# Nanobody swaps against a C39 peptidase domain

The surface this nanobody covers combines a helix, several strands and nearby loops, with hydrophobic side chains lying among polar and charged ones. It belongs to a cysteine peptidase family C39 domain-containing protein from Gammaproteobacteria.

Target sequence: MDSCHKIDYGLYALEILAQYHNVSVNLEEIKHRFDTDGTGLGLTSWLLAAKSLELKVKQVKKTIDRLNFISLPALVWREDGRHFILTKVSKEANRYLIFDLEQRNPRVLEQSEFEALYQGHIIL

Starting nanobody: QLQLVESGGGLVQAGGSMRLSCAASRNVFLLEVGWHRQAPGKQRELVAKIVAIFINYADSVKGRFTISRDNTKNTVYLQMNSLKVEDTAVYYCAAYDFSPDRTYWGQGTQVTVSS

A model of the two together, with the target as the first chain:
């Protein structure tokens, strides 16, 4: 029997962003209300969960050259569920500071690394 | 630049409680922020750290100390309960910024636990 559940990085991201805005989150309650089939939060469910916490969120499509004009931190949404939080853009150094939800740590990405991970979708 | 200012230290009886505060000059939520301590004649050791929502404690303080944060005040706290004489040390707040890869330290605050 597989006792390891697939990690829902969206839930981690939700808690991080809520705490950034001084909002408490009960993750078990969120899972119960918005992950009813147990497969993790999809984009729509994630947005609904965030709005239930009174977070002002909006999914947008942005090219990389536009990322230095948006409010950070912001959740970079990936189709494979391996989301990460963009925290700082240094355009002059071609570097991107992210919070890596898998490693549970900040990480600096060079331009080519970021381009390989960024799929164009970001939640503001 | 980032400035860190510790407060809340002092004298306390064994078994007592104390809360330390670390006021930062800017938002540190996405940095690694930690409490370190240095007892006389000993090396500085990590006591607790917080990185976003993830928290780690030294084994010697687990269950007794709690690190927390108030992001609106740019302040990180260390709640210390069930204090022991062995907890006597200067406590330092530190924040590590991965870009530009620098550690910032506060001035330290003395905690003295008397029997």
């Amino acid at each position: 029997m597989d006792s390891c559940h697939k990690i829902d990085y969206g839930l981690y991201a939700l808690e991080i962003l809520a705490q950034y805005h001084n909002v408490s989150v009960n993750l078990e309650e969120i899972k119960h209300r918005f992950d009813t089939d147990g497969t993790g939060l999809g984009l729509t469910s994630w947005l609904l969960a965030a709005k239930s916490l009174e977070l002002k969120v909006k999914q947008v499509k942005k090219t990389i050259d536009r990322l230095n004009f948006i409010s950070l931190p912001a959740l970079v949404w990936r189709e494979d569920g391996r989301h990460f939080i963009l925290t700082k853009v240094s355009k002059e150094a071609n570097r991107y500071l992210i919070f890596d939800l898998e490693q549970r740590n900040p990480r600096v990405l060079e331009q080519s690394e970021f381009e390989a991970l960024y799929q164009g979708h970001i939640i503001l | 630049q980032l400035q860190l200012v510790e407060s809340g230290g002092g004298l306390v009886q064994a078994g007592g409680s104390m809360r330390l505060s670390c006021a930062a000059s800017r938002n540190v939520f996405l940095l690694e922020v930690g409490w370190h301590r240095q007892a006389p004649g000993k090396q500085r050791e990590l006591v607790a750290k917080i990185v976003a929502i993830f928290i780690n404690y030294a084994d010697s303080v687990k269950g007794r100390f709690t690190i927390s944060r108030d992001n609106t005040k740019n302040t990180v706290y260390l709640q210390m309960n069930s204090l022991k004489v062995e907890d006597t040390a200067v406590y330092y707040c530190a924040a590590y910024d991965f870009s530009p890869d620098r550690t910032y330290w506060g001035q330290g605050t003395q905690v003295t636990v008397s029997s």

All structures and outcomes are computed rather than measured, with each effect judged by comparing how predicted interfaces score. Each mutant is built on and compared with the baseline, the best design so far. Numbering is sequential along each chain and follows no antibody scheme.

## 1. L30A

What happens when L30A shortens a CDR1 side chain?

Computed binding goes down. Leu30 rests against the target's Pro73 and Thr87, whereas alanine reaches only Thr87, probably leaving hydrophobic surface uncovered.

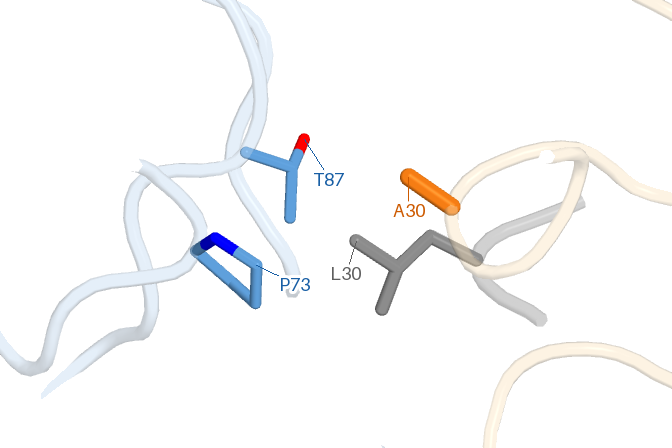
L30A, with the old side chain in gray, the new one in orange and target Pro73 and Thr87 in blue. Dashes in these pictures mark polar contacts in a single prediction; a bond that most other predictions lack is treated as absent in the text.

## 2. A52W

How does A52W fare in CDR2?

It comes out behind in the prediction. Tryptophan keeps alanine's contacts with target Ile16 and Phe99 and adds Ile85 and Thr87, while binder Asp97 gains a salt bridge to target Lys88. These gains do not explain the loss, though the bulky ring may fit awkwardly.

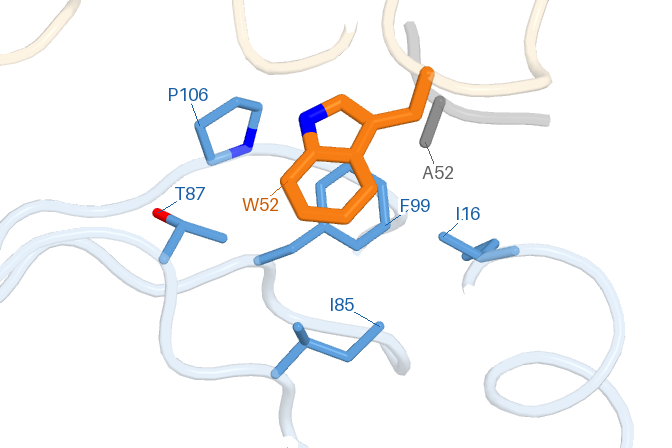
A52W among target Ile16, Ile85, Thr87 and Phe99.

## 3. F54H

Does F54H, a more polar ring in CDR2, make a difference?

The score is about the same. Histidine retains packing against target Tyr12 and Arg104 and hydrogen-bonds to Tyr12, but leaves Phe99. Binder Ala52 loses target Ile16, and binder Asp101 forms a salt bridge with target Arg95, so gains and losses may cancel.

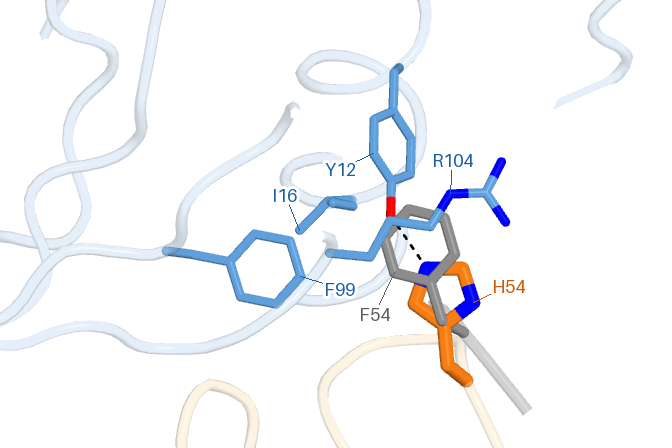
F54H beside target Tyr12, Phe99 and Arg104.

## 4. N27L

What does N27L do in CDR1?

Computed binding holds steady. Leucine lies against target Tyr20, which asparagine only grazes, but this added contact seems to count for little.

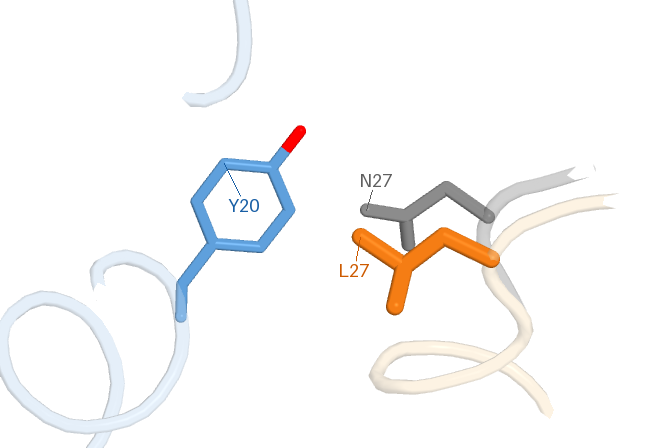
N27L next to target Tyr20.

## 5. E32P

How does the prediction respond to E32P in CDR1?

Computed binding goes up sharply, and this mutant becomes the baseline. Glu32 has no stable partner, while proline meets target Pro106, which binder Val51 gives up. Removing an unpaired charge near a hydrophobic surface may matter more than the contact itself.

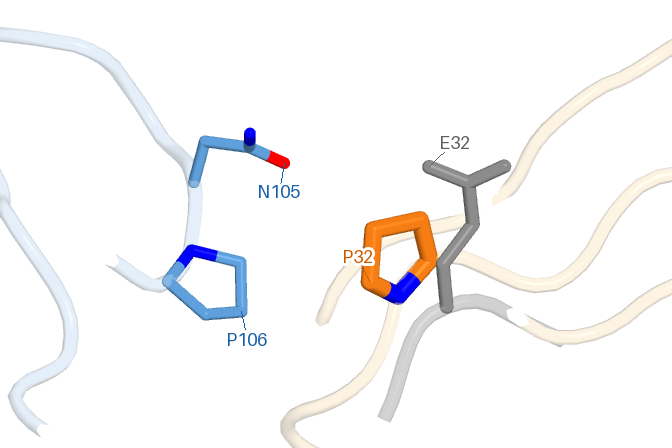
E32P near target Asn105 and Pro106.

## 6. F29L/A52W

What follows when F29L/A52W alters CDR1 and CDR2 together?

The mutant is far inferior by the score. Leu29 keeps target Gln19 and Tyr20 but loses Ile16. Trp52 touches target Glu15, Ile16 and Phe99 and hydrogen-bonds to Gln19. Although binder Asn27 and Leu30 gain contacts, Ile53 loses target Glu15 and Ile16, and Phe54 loses target Tyr12. CDR2 may be displaced, but the effect of F29L is not isolated.

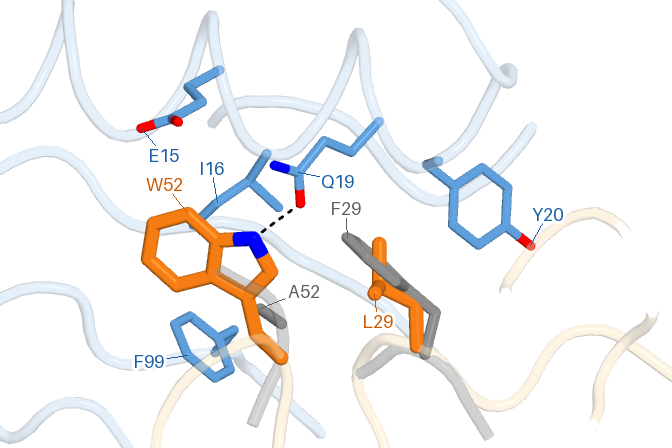
F29L/A52W with target Glu15, Ile16, Gln19, Tyr20 and Phe99.

## 7. L30V

Where does L30V place the design?

It lands far behind in the prediction. In this baseline, Leu30 spans target Tyr20, Pro73, Thr87 and Phe99, and valine retains only Thr87. As with alanine, a nonpolar side chain apparently cannot serve here without enough reach.

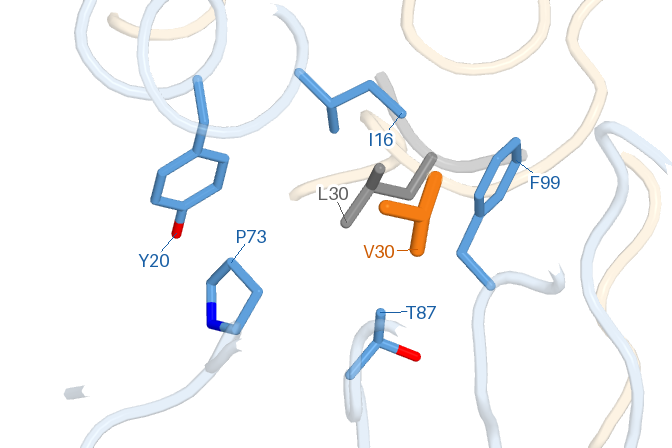
L30V amid target Tyr20, Pro73, Thr87 and Phe99.

## 8. L30F/F54Y

What is the effect of L30F/F54Y?

The pair comes out ahead in the prediction, and both swaps enter the baseline. Phe30 keeps leucine's partners and adds target Ile16 and Ile85. Tyr54 holds target Phe99 and Arg104 while trading Tyr12 for Ile16. Fuller packing around Phe30 is a plausible cause, though neither swap is tested alone.

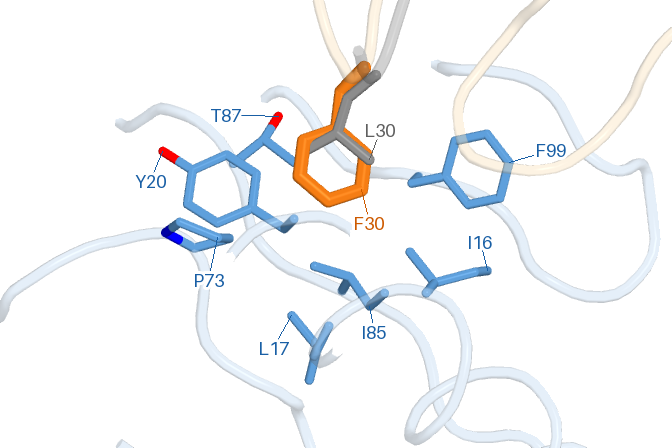
L30F surrounded by target Ile16, Tyr20, Pro73, Ile85, Thr87 and Phe99.

## 9. N56D

Does it matter that N56D adds a negative charge to CDR2?

The prediction hardly moves. Neither asparagine nor aspartate makes lasting contact with the target, which suggests that this position lies outside the interface.

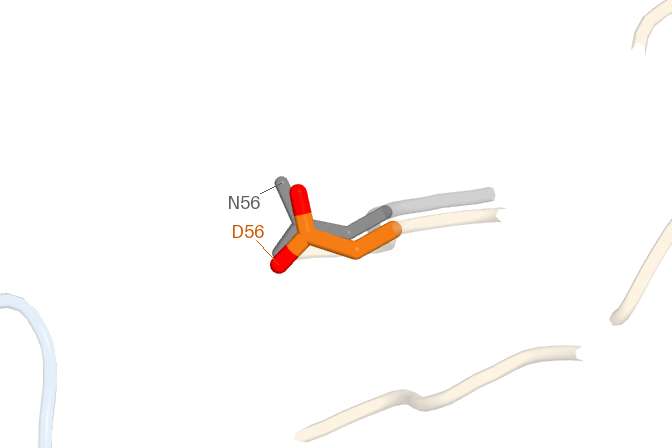
N56D, with no target residue close enough to draw.

## 10. P32A/N56D

How does P32A/N56D compare with the baseline?

The two are about level by the score. Ala32 lacks proline's contact with target Pro106, and Asp56 remains unengaged. Binder Val51 and Tyr54 also lose target Phe99 and Ile16, respectively. Proline thus seems dispensable, supporting the idea that E32P helps by removing glutamate.

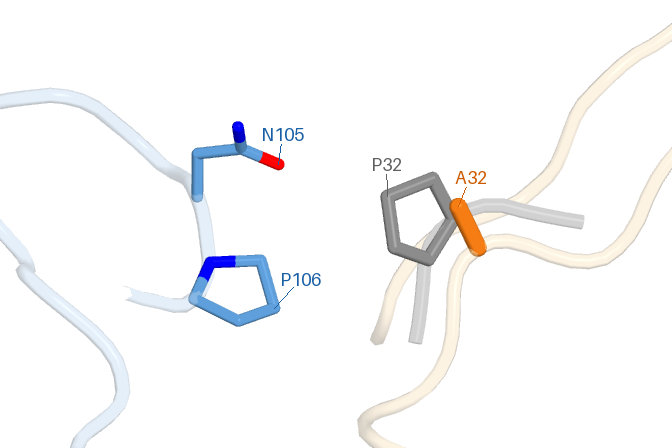
P32A beside target Asn105 and Pro106.

## 11. F30Y/F98Q

What comes of F30Y/F98Q, in CDR1 and CDR3?

Computed binding drops. Tyr30 touches the same target residues as phenylalanine, while Gln98 keeps target Pro106 but loses Val108. Burying a hydroxyl at position 30 could be costly, but either swap may be responsible.

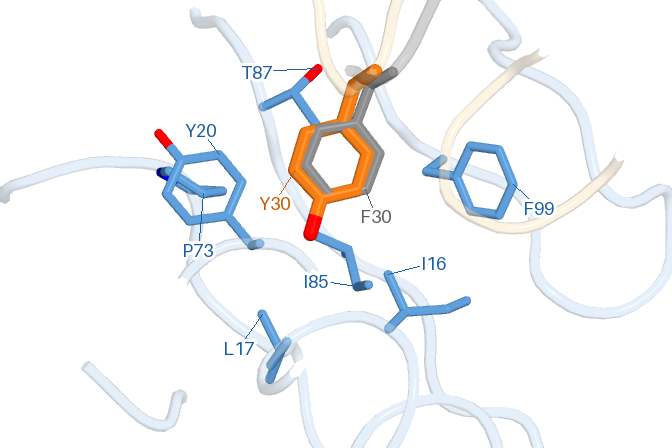
F30Y among target Ile16, Tyr20, Pro73, Ile85, Thr87 and Phe99.

## 12. S99Q

Does S99Q in CDR3 shift the prediction?

It makes no appreciable difference. Ser99 brushes target Lys88, and the longer glutamine hydrogen-bonds to target Ser90. Such a bond may do little more than replace one with water.

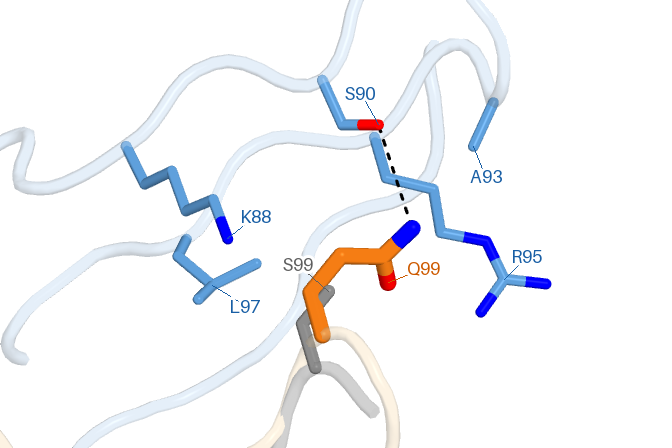
S99Q near target Lys88 and Ser90.

## 13. F29R/P32T

How does CDR1 take to F29R/P32T?

Computed binding falls steeply. In the baseline, Phe29 covers target Ile16, Gln19 and Tyr20, and Pro32 meets target Pro106. The mutant cannot be placed reliably, so its contacts are unknown. A charge on that largely hydrophobic helix face is a plausible problem, but threonine may contribute.

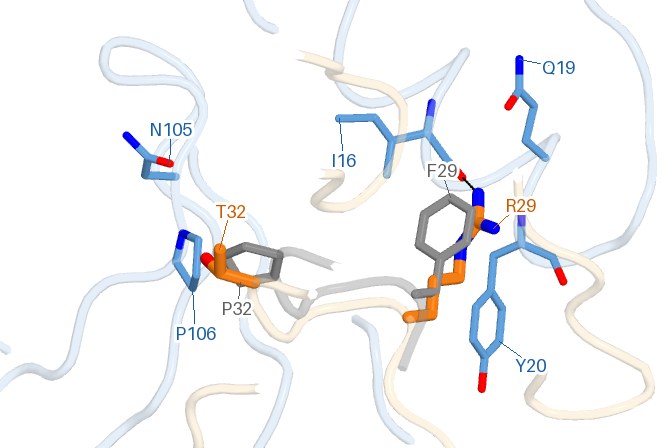
F29R/P32T with target Ile16, Gln19, Tyr20, Asn105 and Pro106.

## 14. P32Q

What does P32Q change?

The mutant roughly ties with the baseline in the prediction. Gln32 exchanges packing against target Pro106 for a hydrogen bond to Asn105, and binder Tyr54 loses target Ile16. Since glutamine resembles an uncharged glutamate, this points to charge as the likely drawback of Glu32.

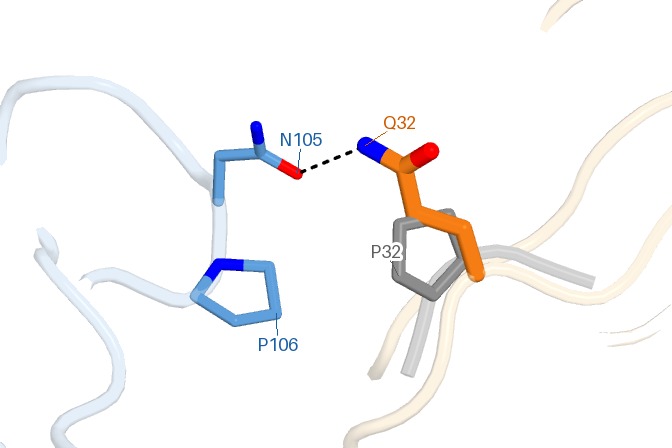
P32Q alongside target Asn105 and Pro106.

## 15. F29W/L31V

Where does the CDR1 pair F29W/L31V rank?

It scores about even with the baseline. Trp29 keeps target Gln19 and Tyr20 but loses Ile16, and Val31 skims target Leu97 and Pro106, where leucine has no steady contact. Binder Asp97 gains a salt bridge to target Lys88, binder Phe98 moves from target Pro106 to Lys88 and Ser90, and binder Thr72 leaves target Asn22. These shifts may offset one another.

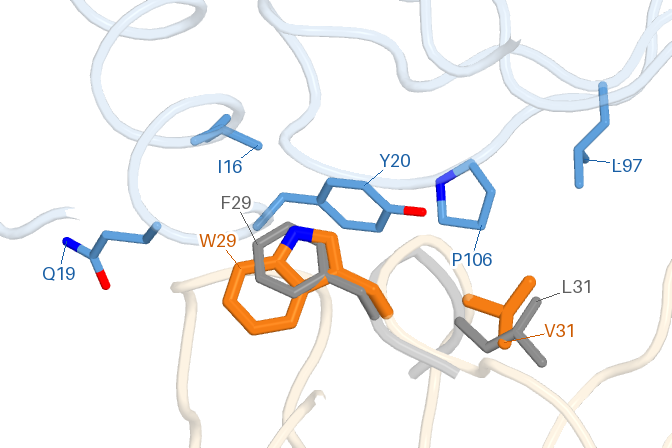
F29W/L31V with target Ile16, Gln19, Tyr20, Leu97 and Pro106.

## 16. A52V/Y54F

What results from A52V/Y54F in CDR2?

This mutant is inferior by the score. Val52 adds target Ile16 to alanine's contact with Phe99, while Phe54 loses Ile16 and keeps target Phe99 and Arg104. Crowding at position 52 would agree with A52W, but the missing tyrosine hydroxyl could also matter.

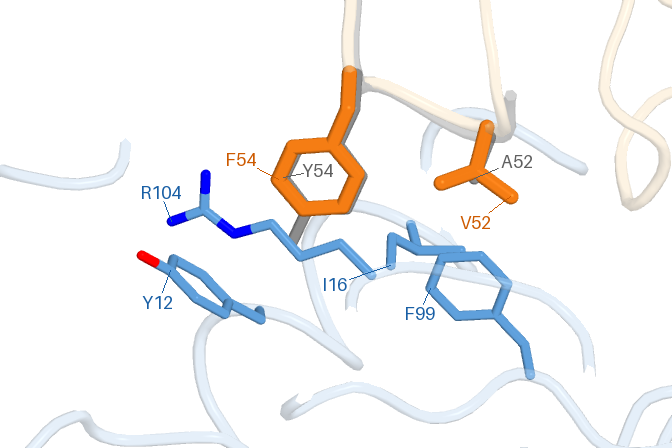
A52V/Y54F beside target Tyr12, Ile16, Phe99 and Arg104.

## 17. F98A

What happens when F98A removes a ring from CDR3?

Computed binding goes up, and the swap joins the baseline. Phe98 lies against target Pro106 and Val108, whereas alanine only grazes these and Leu97. Binder Tyr54 also loses target Ile16. The contacts do not explain the improvement.

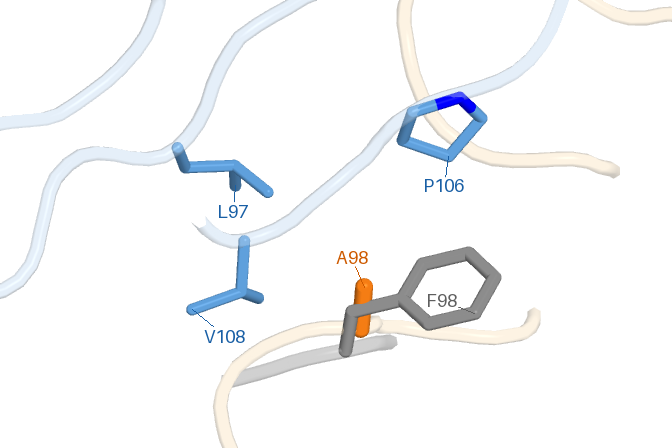
F98A near target Leu97, Pro106 and Val108.

## The resulting design

The best design overall carries L30F/E32P/F54Y/F98A. It is far superior to the start by the score, and its interface is predicted with confidence.

Final sequence: QLQLVESGGGLVQAGGSMRLSCAASRNVFFLPVGWHRQAPGKQRELVAKIVAIYINYADSVKGRFTISRDNTKNTVYLQMNSLKVEDTAVYYCAAYDASPDRTYWGQGTQVTVSS

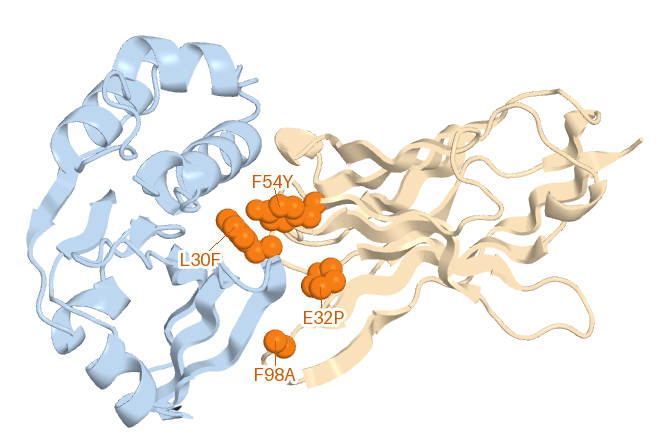
The final complex, with the target in pale blue, the binder in pale orange and side chains that differ from the start as orange spheres.

## What this target wants from a binder

The predictions favor hydrophobic packing led by CDR1 and CDR2. Binder Phe29 and Ile53 cover the target helix around Ile16 and Gln19, while Phe30 reaches from that helix to target Pro73, Ile85, Thr87 and Phe99. Binder Val51, Ala52 and Tyr54 gather around target Phe99, and framework Asn71 and Thr72 meet the target's Tyr20 backbone and Asn22.

On the binder, the favored pattern is an aromatic side chain at 29, a large hydrophobe at 30, an uncharged residue at 32, a ring at 54 and alanine at 52 and 98. The predictions disfavor short side chains at 30, glutamate at 32 and bulk at 52. Leucine or arginine at 29 and tyrosine at 30 are suspect, though seen only in paired swaps. Extra contacts at 27 or 99 bring no computed gain.